The target is the YlxR domain-containing protein from Bacillota.

Target sequence: MKKIPMRMCVVTRERYPKMELLRIVKTSDGIVVDKTGKVNGHGCYIKRDIEVLNKARKNKILNRIFECDIDESIYEEIEKNID

Starting minibinder sequence: GIIDELIEMLKDIRKEAKKAAKKGKVTKKDLKKVRKMHRKQLKVASKHPDEDVREKFLELAAVILGRDAKEMYKAVTDLLKYAKSLQ

Predicted structure:
Amino acid sequence: MKKIPMRMCVVTRERYPKMELLRIVKTSDGIVVDKTGKVNGHGCYIKRDIEVLNKARKNKILNRIFECDIDESIYEEIEKNID
Amino acid sequence: GIIDELIEMLKDIRKEAKKAAKKGKVTKKDLKKVRKMHRKQLKVASKHPDEDVREKFLELAAVILGRDAKEMYKAVTDLLKYAKSLQ
């Protein structure tokens, strides 16, 4: 009951149940959206929310966290996983 | 080990966050310094076998980029407590 893993959304800087978040991982081959939770690499989390996604895109939050360019296809993939 | 090294690096970052909190702002120079320190810390954290540990240290990057000195000081202090619990 109280064992639901919590993670920080890097945009809001608030903590949410992991199931409410998408994991974005920097791998040796680039940035991926991790739908399984099993991708190896440094992962961060973003809330499944269109306004949060738009803020991440506008303020280049993922670029600054991962210190690399973020292909637009990554943002499109995140958007597809927002209900 | 890895955790002991991470703890020492966190103490250094907390010192910088405390200075910034006392002056009430995180300057561009402060941000550059803290980001450089945290970048080194992430290299060490990447060697830890536990994914939750690695991700916890990455979360600090978002707080640093927020440029709020008090938030940064609290986040580093909380992460320090977390890291000490792993010893």
């Amino acid at each position: 009951m109280k064992k639901i893993p919590m993670r920080m959304c890097v945009v809001t800087r608030e903590r949410y149940p992991k199931m409410e978040l998408l994991r974005i991982v920097k791998t040796s081959d680039g940035i991926v959206v991790d739908k399984t939770g099993k991708v190896n690499g440094h992962g961060c989390y973003i809330k499944r929310d269109i306004e949060v996604l738009n803020k991440a895109r506008k303020n280049k939050i993922l670029n600054r966290i991962f210190e690399c360019d973020i292909d637009e296809s990554i943002y499109e993939e995140i958007e597809k996983n927002i209900d | 080990g890895i955790i002991d090294e991470l703890i020492e690096m966190l103490k250094d970052i907390r010192k910088e966050a405390k200075k910034a909190a006392k002056k009430g702002k995180v300057t561009k120079k402060d941000l550059k310094k803290v980001r450089k320190m945290h970048r080194k810390q992430l290299k060490v954290a990447s060697k830890h076998p536990d994914e939750d540990v690695r991700e916890k240290f990455l979360e600090l990057a978002a707080v640093i980029l927020g440029r709020d000195a008090k938030e940064m000081y609290k986040a580093v202090t909380d992460l320090l407590k977390y890291a000490k619990s792993l010893q």

Every structure and every effect on binding described here comes from a computer prediction, not a laboratory measurement.

## Candidate 1: position 71

Would swapping the binder's glutamate 71 to tryptophan be expected to mature affinity?

Prediction: No, it erodes affinity. In the starting design, the first parent, Glu71 on helix 4 forms a salt bridge with target Arg13. With tryptophan there, the binder has no reliable placement on the target. A bulky aromatic ring may suit this polar spot poorly.

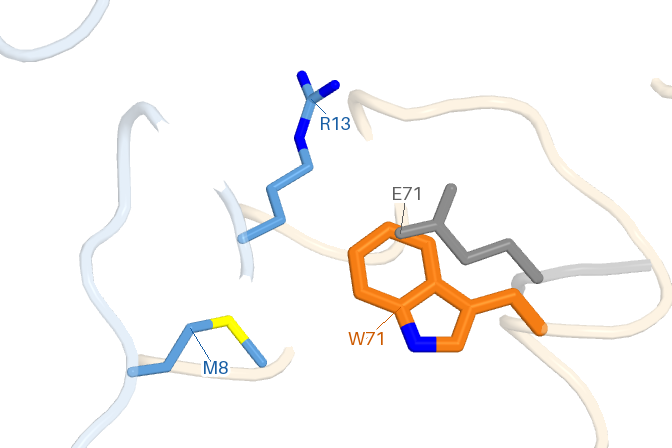
Glutamate 71 to tryptophan beside target Met8 and Arg13, with the old side chain gray, the new one orange and target residues blue. Dashes in these pictures mark polar contacts in a single prediction; the description keeps to bonds found in a majority of the models.

## Candidate 2: position 62

Which way does modelled binding move with alanine 62 to valine?

Prediction: Downward. The parent's Ala62, on helix 3, rests against target Val10 and Arg13. The valine candidate's position is uncertain, but a plausible reading is that a branched side chain needs more room than this site offers.

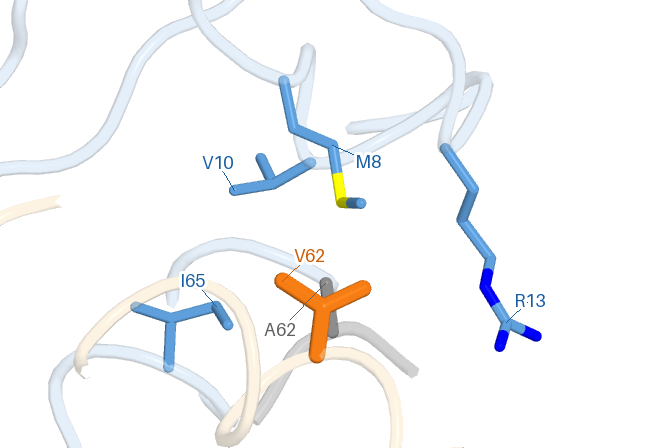
Alanine 62 to valine among target Met8, Val10, Arg13 and Ile65.

## Candidate 3: position 35

Would arginine 35 to methionine help or hurt the predicted interaction?

Prediction: Hurt, and badly. From helix 2, binder Arg35 makes a salt bridge with target Glu67 and a hydrogen bond to the backbone of target Arg64. Methionine can replace neither, and no dependable complex emerges. Those bonds seem to outweigh any repulsion between the two nearby arginines.

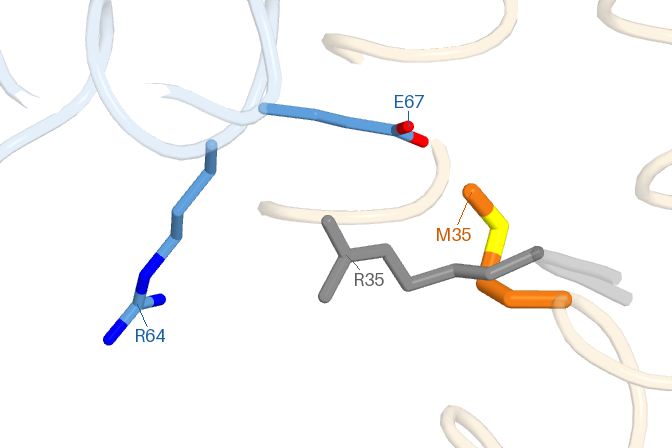
Arginine 35 to methionine near target Arg64 and Glu67.

## Candidate 4: position 59

Should glutamate 59 to tyrosine be expected to gain binding?

Prediction: No, it loses binding. Binder Glu59, on helix 3, lies against target Met8, hydrogen-bonds to its backbone and pairs with the charge of target Arg15. Tyrosine leaves the docking unresolved, perhaps because a large neutral ring cannot reproduce that combination.

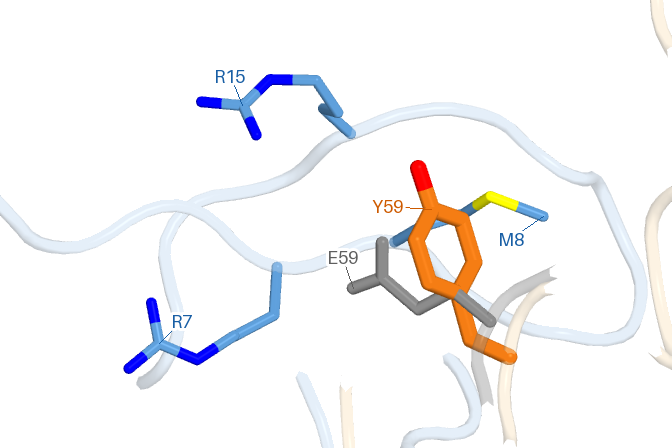
Glutamate 59 to tyrosine with target Arg7, Met8 and Arg15.

## Candidate 5: position 59

True or false: glutamate 59 to lysine would outperform the parent in computed binding.

Prediction: False, it would underperform by a wide margin. Lysine puts a positive charge where the parent has a salt bridge to target Arg15. No trustworthy arrangement is found, so it remains an inference that attraction gives way to repulsion.

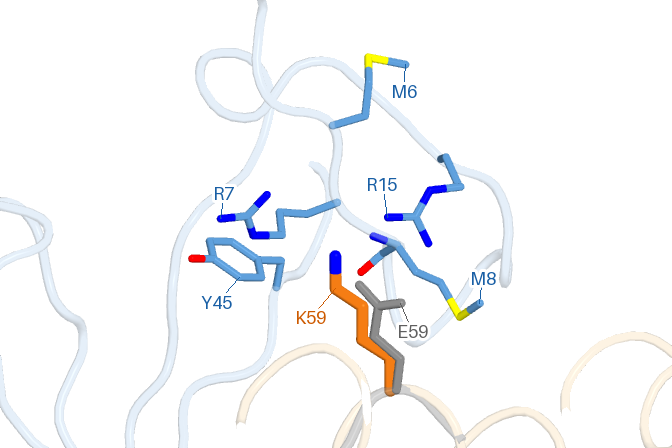
Glutamate 59 to lysine, laid onto the parent's pose, with target Met6, Arg7, Met8, Arg15 and Tyr45.

## Candidate 6: position 63

How would you describe the predicted impact of valine 63 to aspartate on binding?

Prediction: Strongly negative, most likely. The parent's Val63, on helix 3, makes a hydrophobic contact with target Met8, while the aspartate candidate cannot be placed with confidence. Pressing a charge against methionine probably strips away water without offering a polar partner in return.

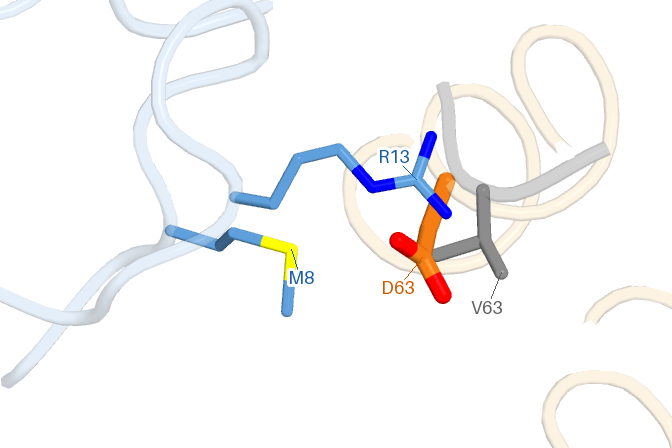
Valine 63 to aspartate beside target Met8 and Arg13.

## Candidate 7: position 59

Would glutamate 59 to methionine be modelled as an affinity-maturing swap?

Prediction: No, affinity erodes. Methionine could in principle still lean on target Met8, but it lacks the carboxylate that bonds to that residue's backbone and to target Arg15. Its actual contacts are uncertain. With tyrosine and lysine also falling short, the acidic group appears to matter.

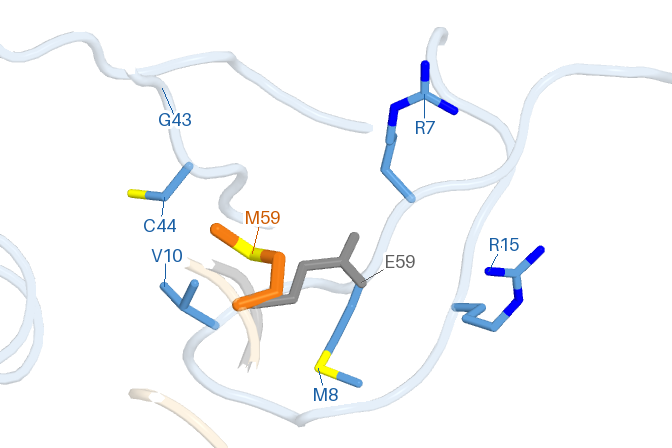
Glutamate 59 to methionine amid target residues including Arg7, Met8, Val10 and Arg15.

## Candidate 8: position 51

In which direction does predicted binding move with glutamate 51 to glutamine?

Prediction: Upward. This helix 3 position trades a salt bridge with target Arg23 for a hydrogen bond to it. Nearby, binder Glu55 loses its salt bridge with target Arg7 and its packing against target Tyr45. These contacts do not readily explain the gain, though removing a charge may ease repulsion among the binder's neighbouring acids. This candidate becomes the parent.

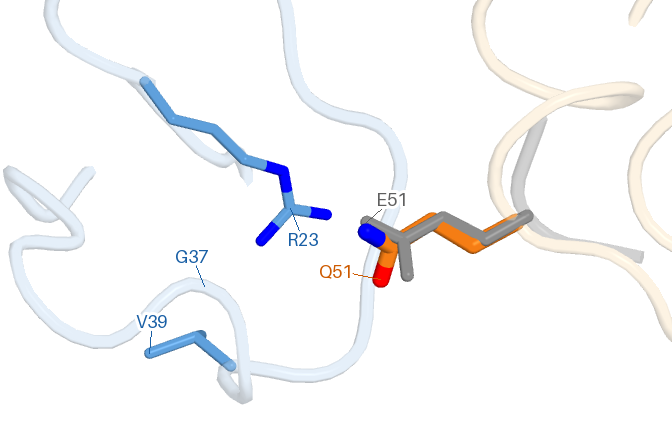
Glutamate 51 to glutamine near target Arg23, Gly37 and Val39.

## Candidate 9: position 55

Is glutamate 55 to aspartate expected to help or hurt the interaction?

Prediction: Help. On helix 3, Asp55 keeps glutamate's salt bridge with target Arg23, its contact with target Gly43 and its hydrogen bonds to the Gly43 backbone and target Tyr45. It also packs against Tyr45. Elsewhere, binder Leu42 and Ser46 now meet target His42, and binder Gln51 rests on target Arg23. The shorter acid may let the surfaces sit closer. Asp55 joins Gln51 in the new parent.

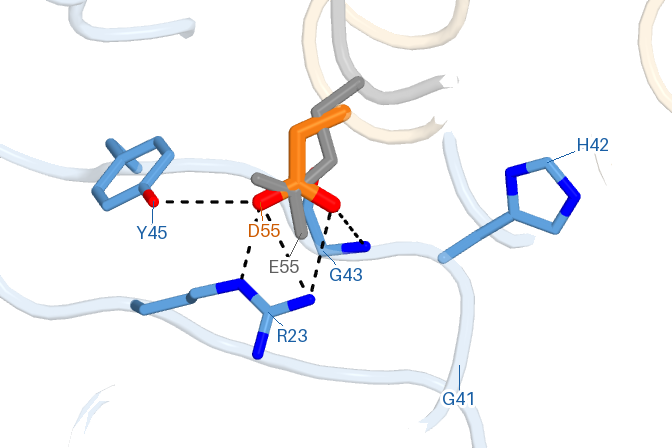
Glutamate 55 to aspartate with target Arg23, Gly41, His42, Gly43 and Tyr45.

## Candidate 10: position 55

Should aspartate 55 to leucine count as a predicted gain-of-binding swap?

Prediction: No, it loses a great deal of binding. Leucine resembles aspartate in shape but cannot make its polar bonds to target Arg23, Gly43 and Tyr45. The candidate finds no convincing binding position, which suggests that shape alone is insufficient here.

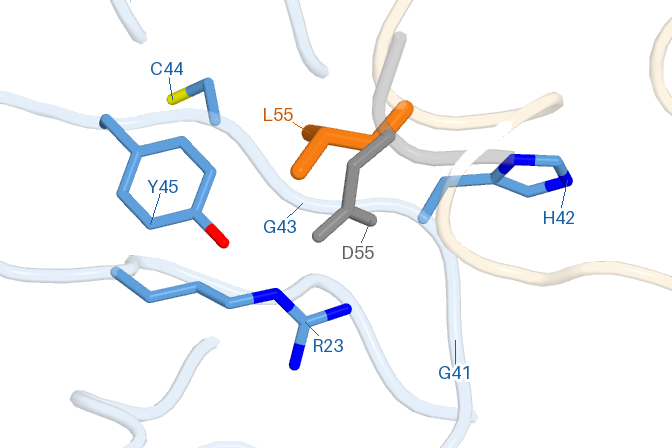
Aspartate 55 to leucine facing target residues including Arg23, Gly43, Cys44 and Tyr45.

## Candidate 11: position 55

True or false: aspartate 55 to glutamine would beat the parent in modelled binding.

Prediction: False, it would fall far behind. Gln55 touches target Arg7 and Tyr45 but makes none of aspartate's polar bonds. Binder Leu42 and Ser46 lose their packing with target His42, and binder Gln51 loses its hydrogen bond to target Arg23. The site seems to need a negative charge, beyond mere polarity.

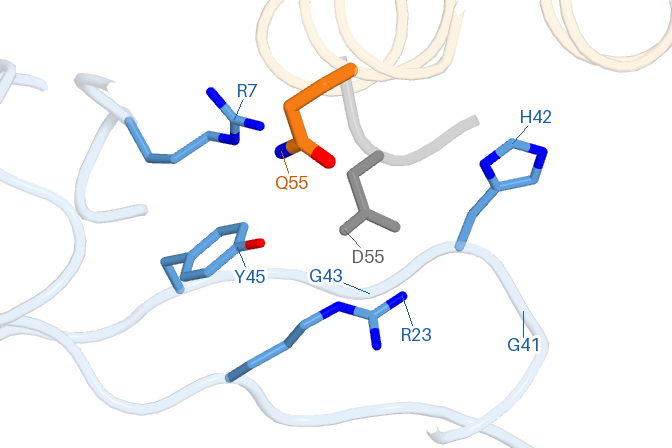
Aspartate 55 to glutamine among target residues including Arg7, Arg23, His42 and Tyr45.

## Candidate 12: position 42

What impact on binding would you expect from leucine 42 to proline?

Prediction: Negative, most likely. Binder Leu42, on helix 2, touches target His42 and hydrogen-bonds to it through the binder's backbone. Proline keeps the touch but loses the bond. Binder Ser46 also parts from His42, and binder Ala62 from target Arg13. Proline's tendency to distort helices could account for these losses.

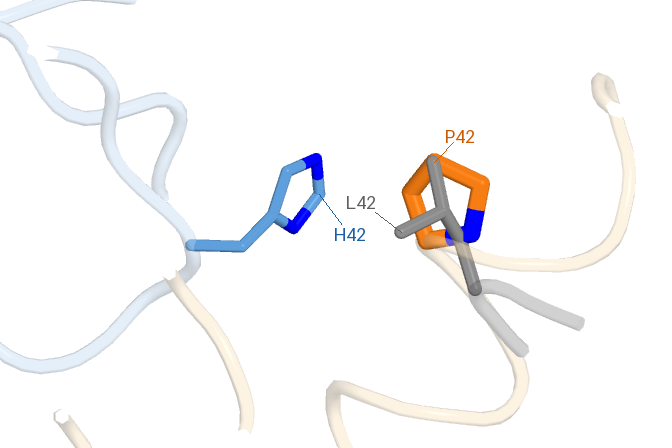
Leucine 42 to proline beside target His42.

## Candidate 13: position 46

Would serine 46 to aspartate mature the predicted affinity?

Prediction: No, affinity stays about flat. The parent's Ser46, on helix 2, sits against target His42, and aspartate adds a hydrogen bond to that contact. The bond may only repay the cost of drawing a charge out of water. The parent keeps serine.

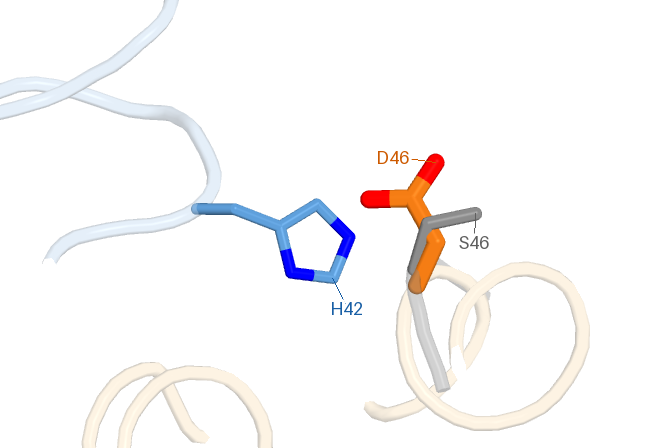
Serine 46 to aspartate next to target His42.

## Candidate 14: position 62

Where does computed binding go with alanine 62 to phenylalanine?

Prediction: Sharply downward. Alanine touches target Val10 and Arg13, whereas the ring leaves Arg13 and reaches target Met8, Val10, Cys44 and Ile65. The backbone of binder Arg54 gains a hydrogen bond to target His42, while binder Ser46 loses contact with it. Since valine also does worse here, extra bulk probably disturbs the fit despite the added contacts.

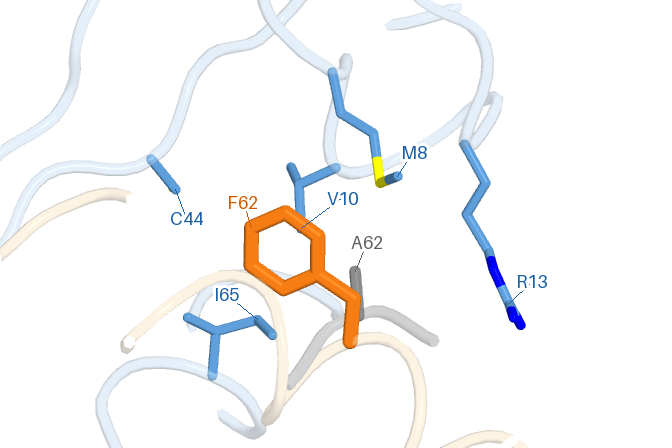
Alanine 62 to phenylalanine among target Met8, Val10, Arg13, Cys44 and Ile65.

## Candidate 15: position 52

Would aspartate 52 to isoleucine help or hurt the modelled interaction?

Prediction: Neither, really. Binder Asp52, on helix 3, forms a salt bridge with target Arg7, which isoleucine only grazes. Meanwhile binder Arg54 gains a hydrogen bond to the backbone of target Gly41. Perhaps the bridge contributes little, or the new bond offsets its loss. Asp52 stays.

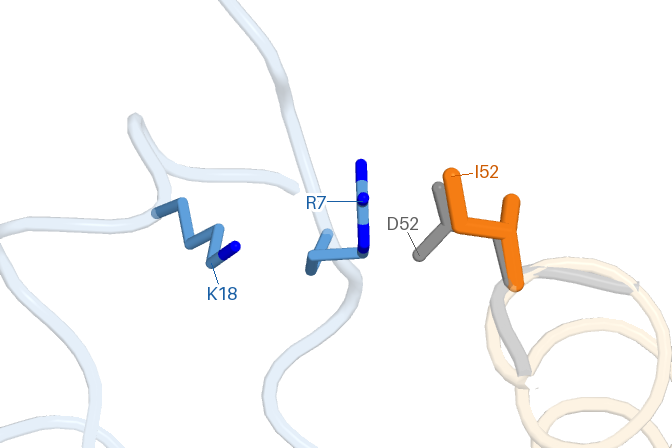
Aspartate 52 to isoleucine near target Arg7 and Lys18.

## Candidate 16: position 71

Is glutamate 71 to arginine predicted to be a gain-of-binding swap?

Prediction: No, the effect is roughly neutral. The salt bridge with target Arg13 gives way to a hydrogen bond to its backbone. Binder Ala62 loses contact with Arg13, and binder Arg54 gains a hydrogen bond to the backbone of target Gly41. The bridge thus looks replaceable, with a flexible polar side chain tolerated better than tryptophan. The parent retains Glu71.

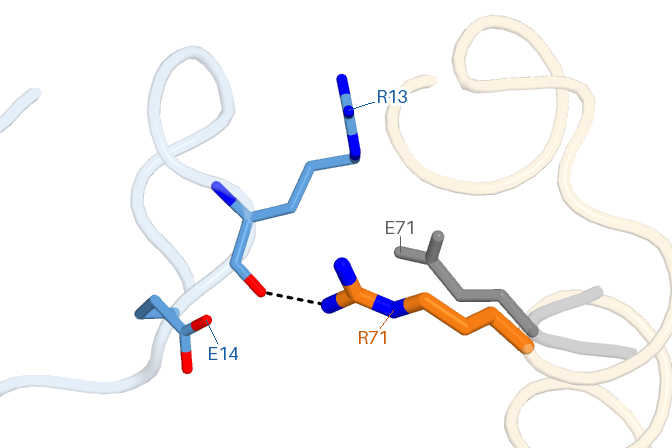
Glutamate 71 to arginine beside target Arg13 and Glu14.

## Candidate 17: position 66

True or false: glycine 66 to alanine would outperform the parent in predicted binding.

Prediction: True, it would outperform it. Binder Gly66, on helix 3, hardly reaches target Arg13, whereas alanine's methyl group settles against it. Alanine also favors a helix more than glycine does, so both packing and a steadier backbone may contribute. Ala66 is carried forward with Gln51 and Asp55.

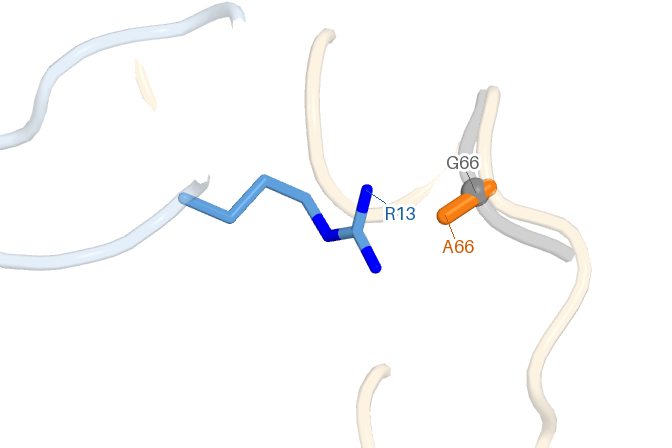
Glycine 66 to alanine next to target Arg13.

## Candidate 18: position 61

How would you rate the computed impact of alanine 61 to tryptophan on binding?

Prediction: Very negative, most likely. Binder Ala61, on helix 3, lies against target Ile65. Tryptophan keeps that contact, hydrogen-bonds to the Ile65 backbone and reaches target Glu67. However, binder Arg35 loses its bond to the backbone of target Arg64, and binder Ala62 separates from target Arg13. The large ring may wedge neighbouring contacts apart.

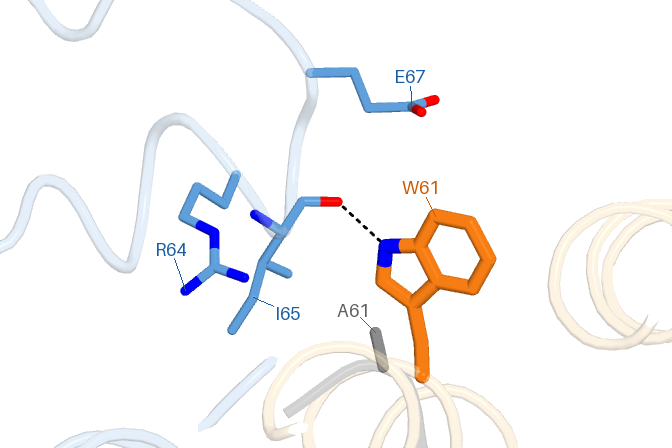
Alanine 61 to tryptophan with target Arg64, Ile65 and Glu67.

## Candidate 19: position 58

Would leucine 58 to valine be expected to mature affinity?

Prediction: No, affinity holds about level. On helix 3, binder Leu58 spans target His42, Gly43, Cys44 and Ile65. The shorter valine reaches only His42 and Gly43, and binder Arg54 loses a hydrogen bond to target Asn40. The contacts do not explain why this costs so little. Leu58 is kept.

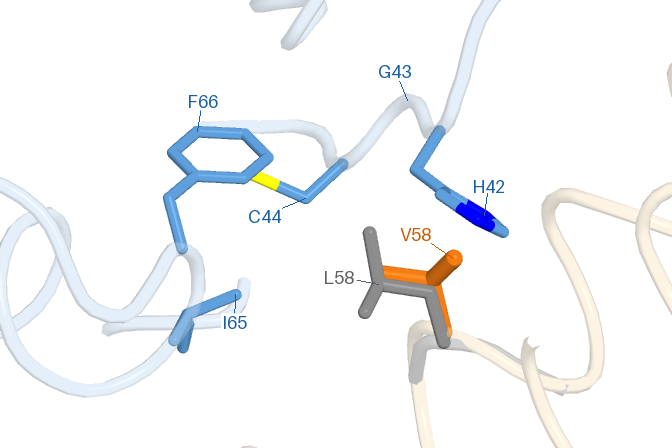
Leucine 58 to valine among target His42, Gly43, Cys44, Ile65 and Phe66.

## What the predictions favor

The best design overall is candidate 17, which combines glutamate 51 to glutamine, glutamate 55 to aspartate and glycine 66 to alanine. It is predicted to bind far better than the start, with a confidently modelled interface.

Final sequence: GIIDELIEMLKDIRKEAKKAAKKGKVTKKDLKKVRKMHRKQLKVASKHPDQDVRDKFLELAAVILARDAKEMYKAVTDLLKYAKSLQ

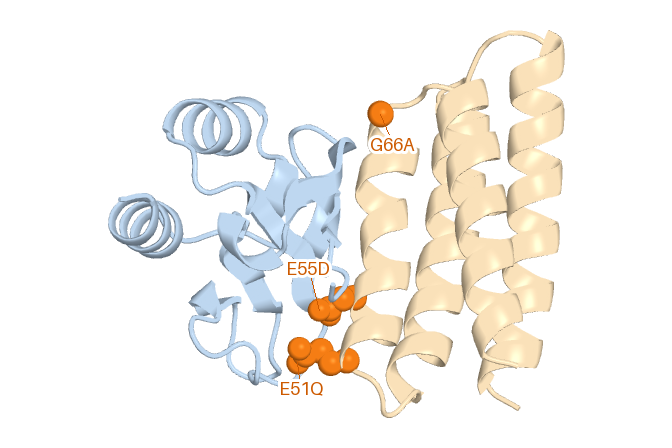
The whole final complex, with the target pale blue, the binder pale orange and side chains that differ from the start as orange spheres.

The predictions favor an interface carried by the binder's helix 3, supported by helix 2 and anchored by specific charges. Position 55 does best with a short acid facing target Arg23, Gly43 and Tyr45. Position 59 favors glutamate for target Met8 and Arg15, and position 35 arginine for target Arg64 and Glu67. Other salt bridges appear less important: neutral glutamine is preferred at 51, isoleucine is tolerated at 52, and arginine is tolerated at 71.

Around these anchors, the predictions favor compact nonpolar side chains: alanine at 61 against target Ile65, alanine at 62 against target Val10 and Arg13, alanine at 66 against target Arg13, and valine at 63 against target Met8. Either leucine or valine serves at 58.

The swaps to avoid are those that remove the charged anchors, add bulk at 61 or 62, or put tryptophan at 71, aspartate at 63 or proline at 42. On this target, predicted binding seems to depend more on a close fit around the anchors than on extra contacts from large side chains.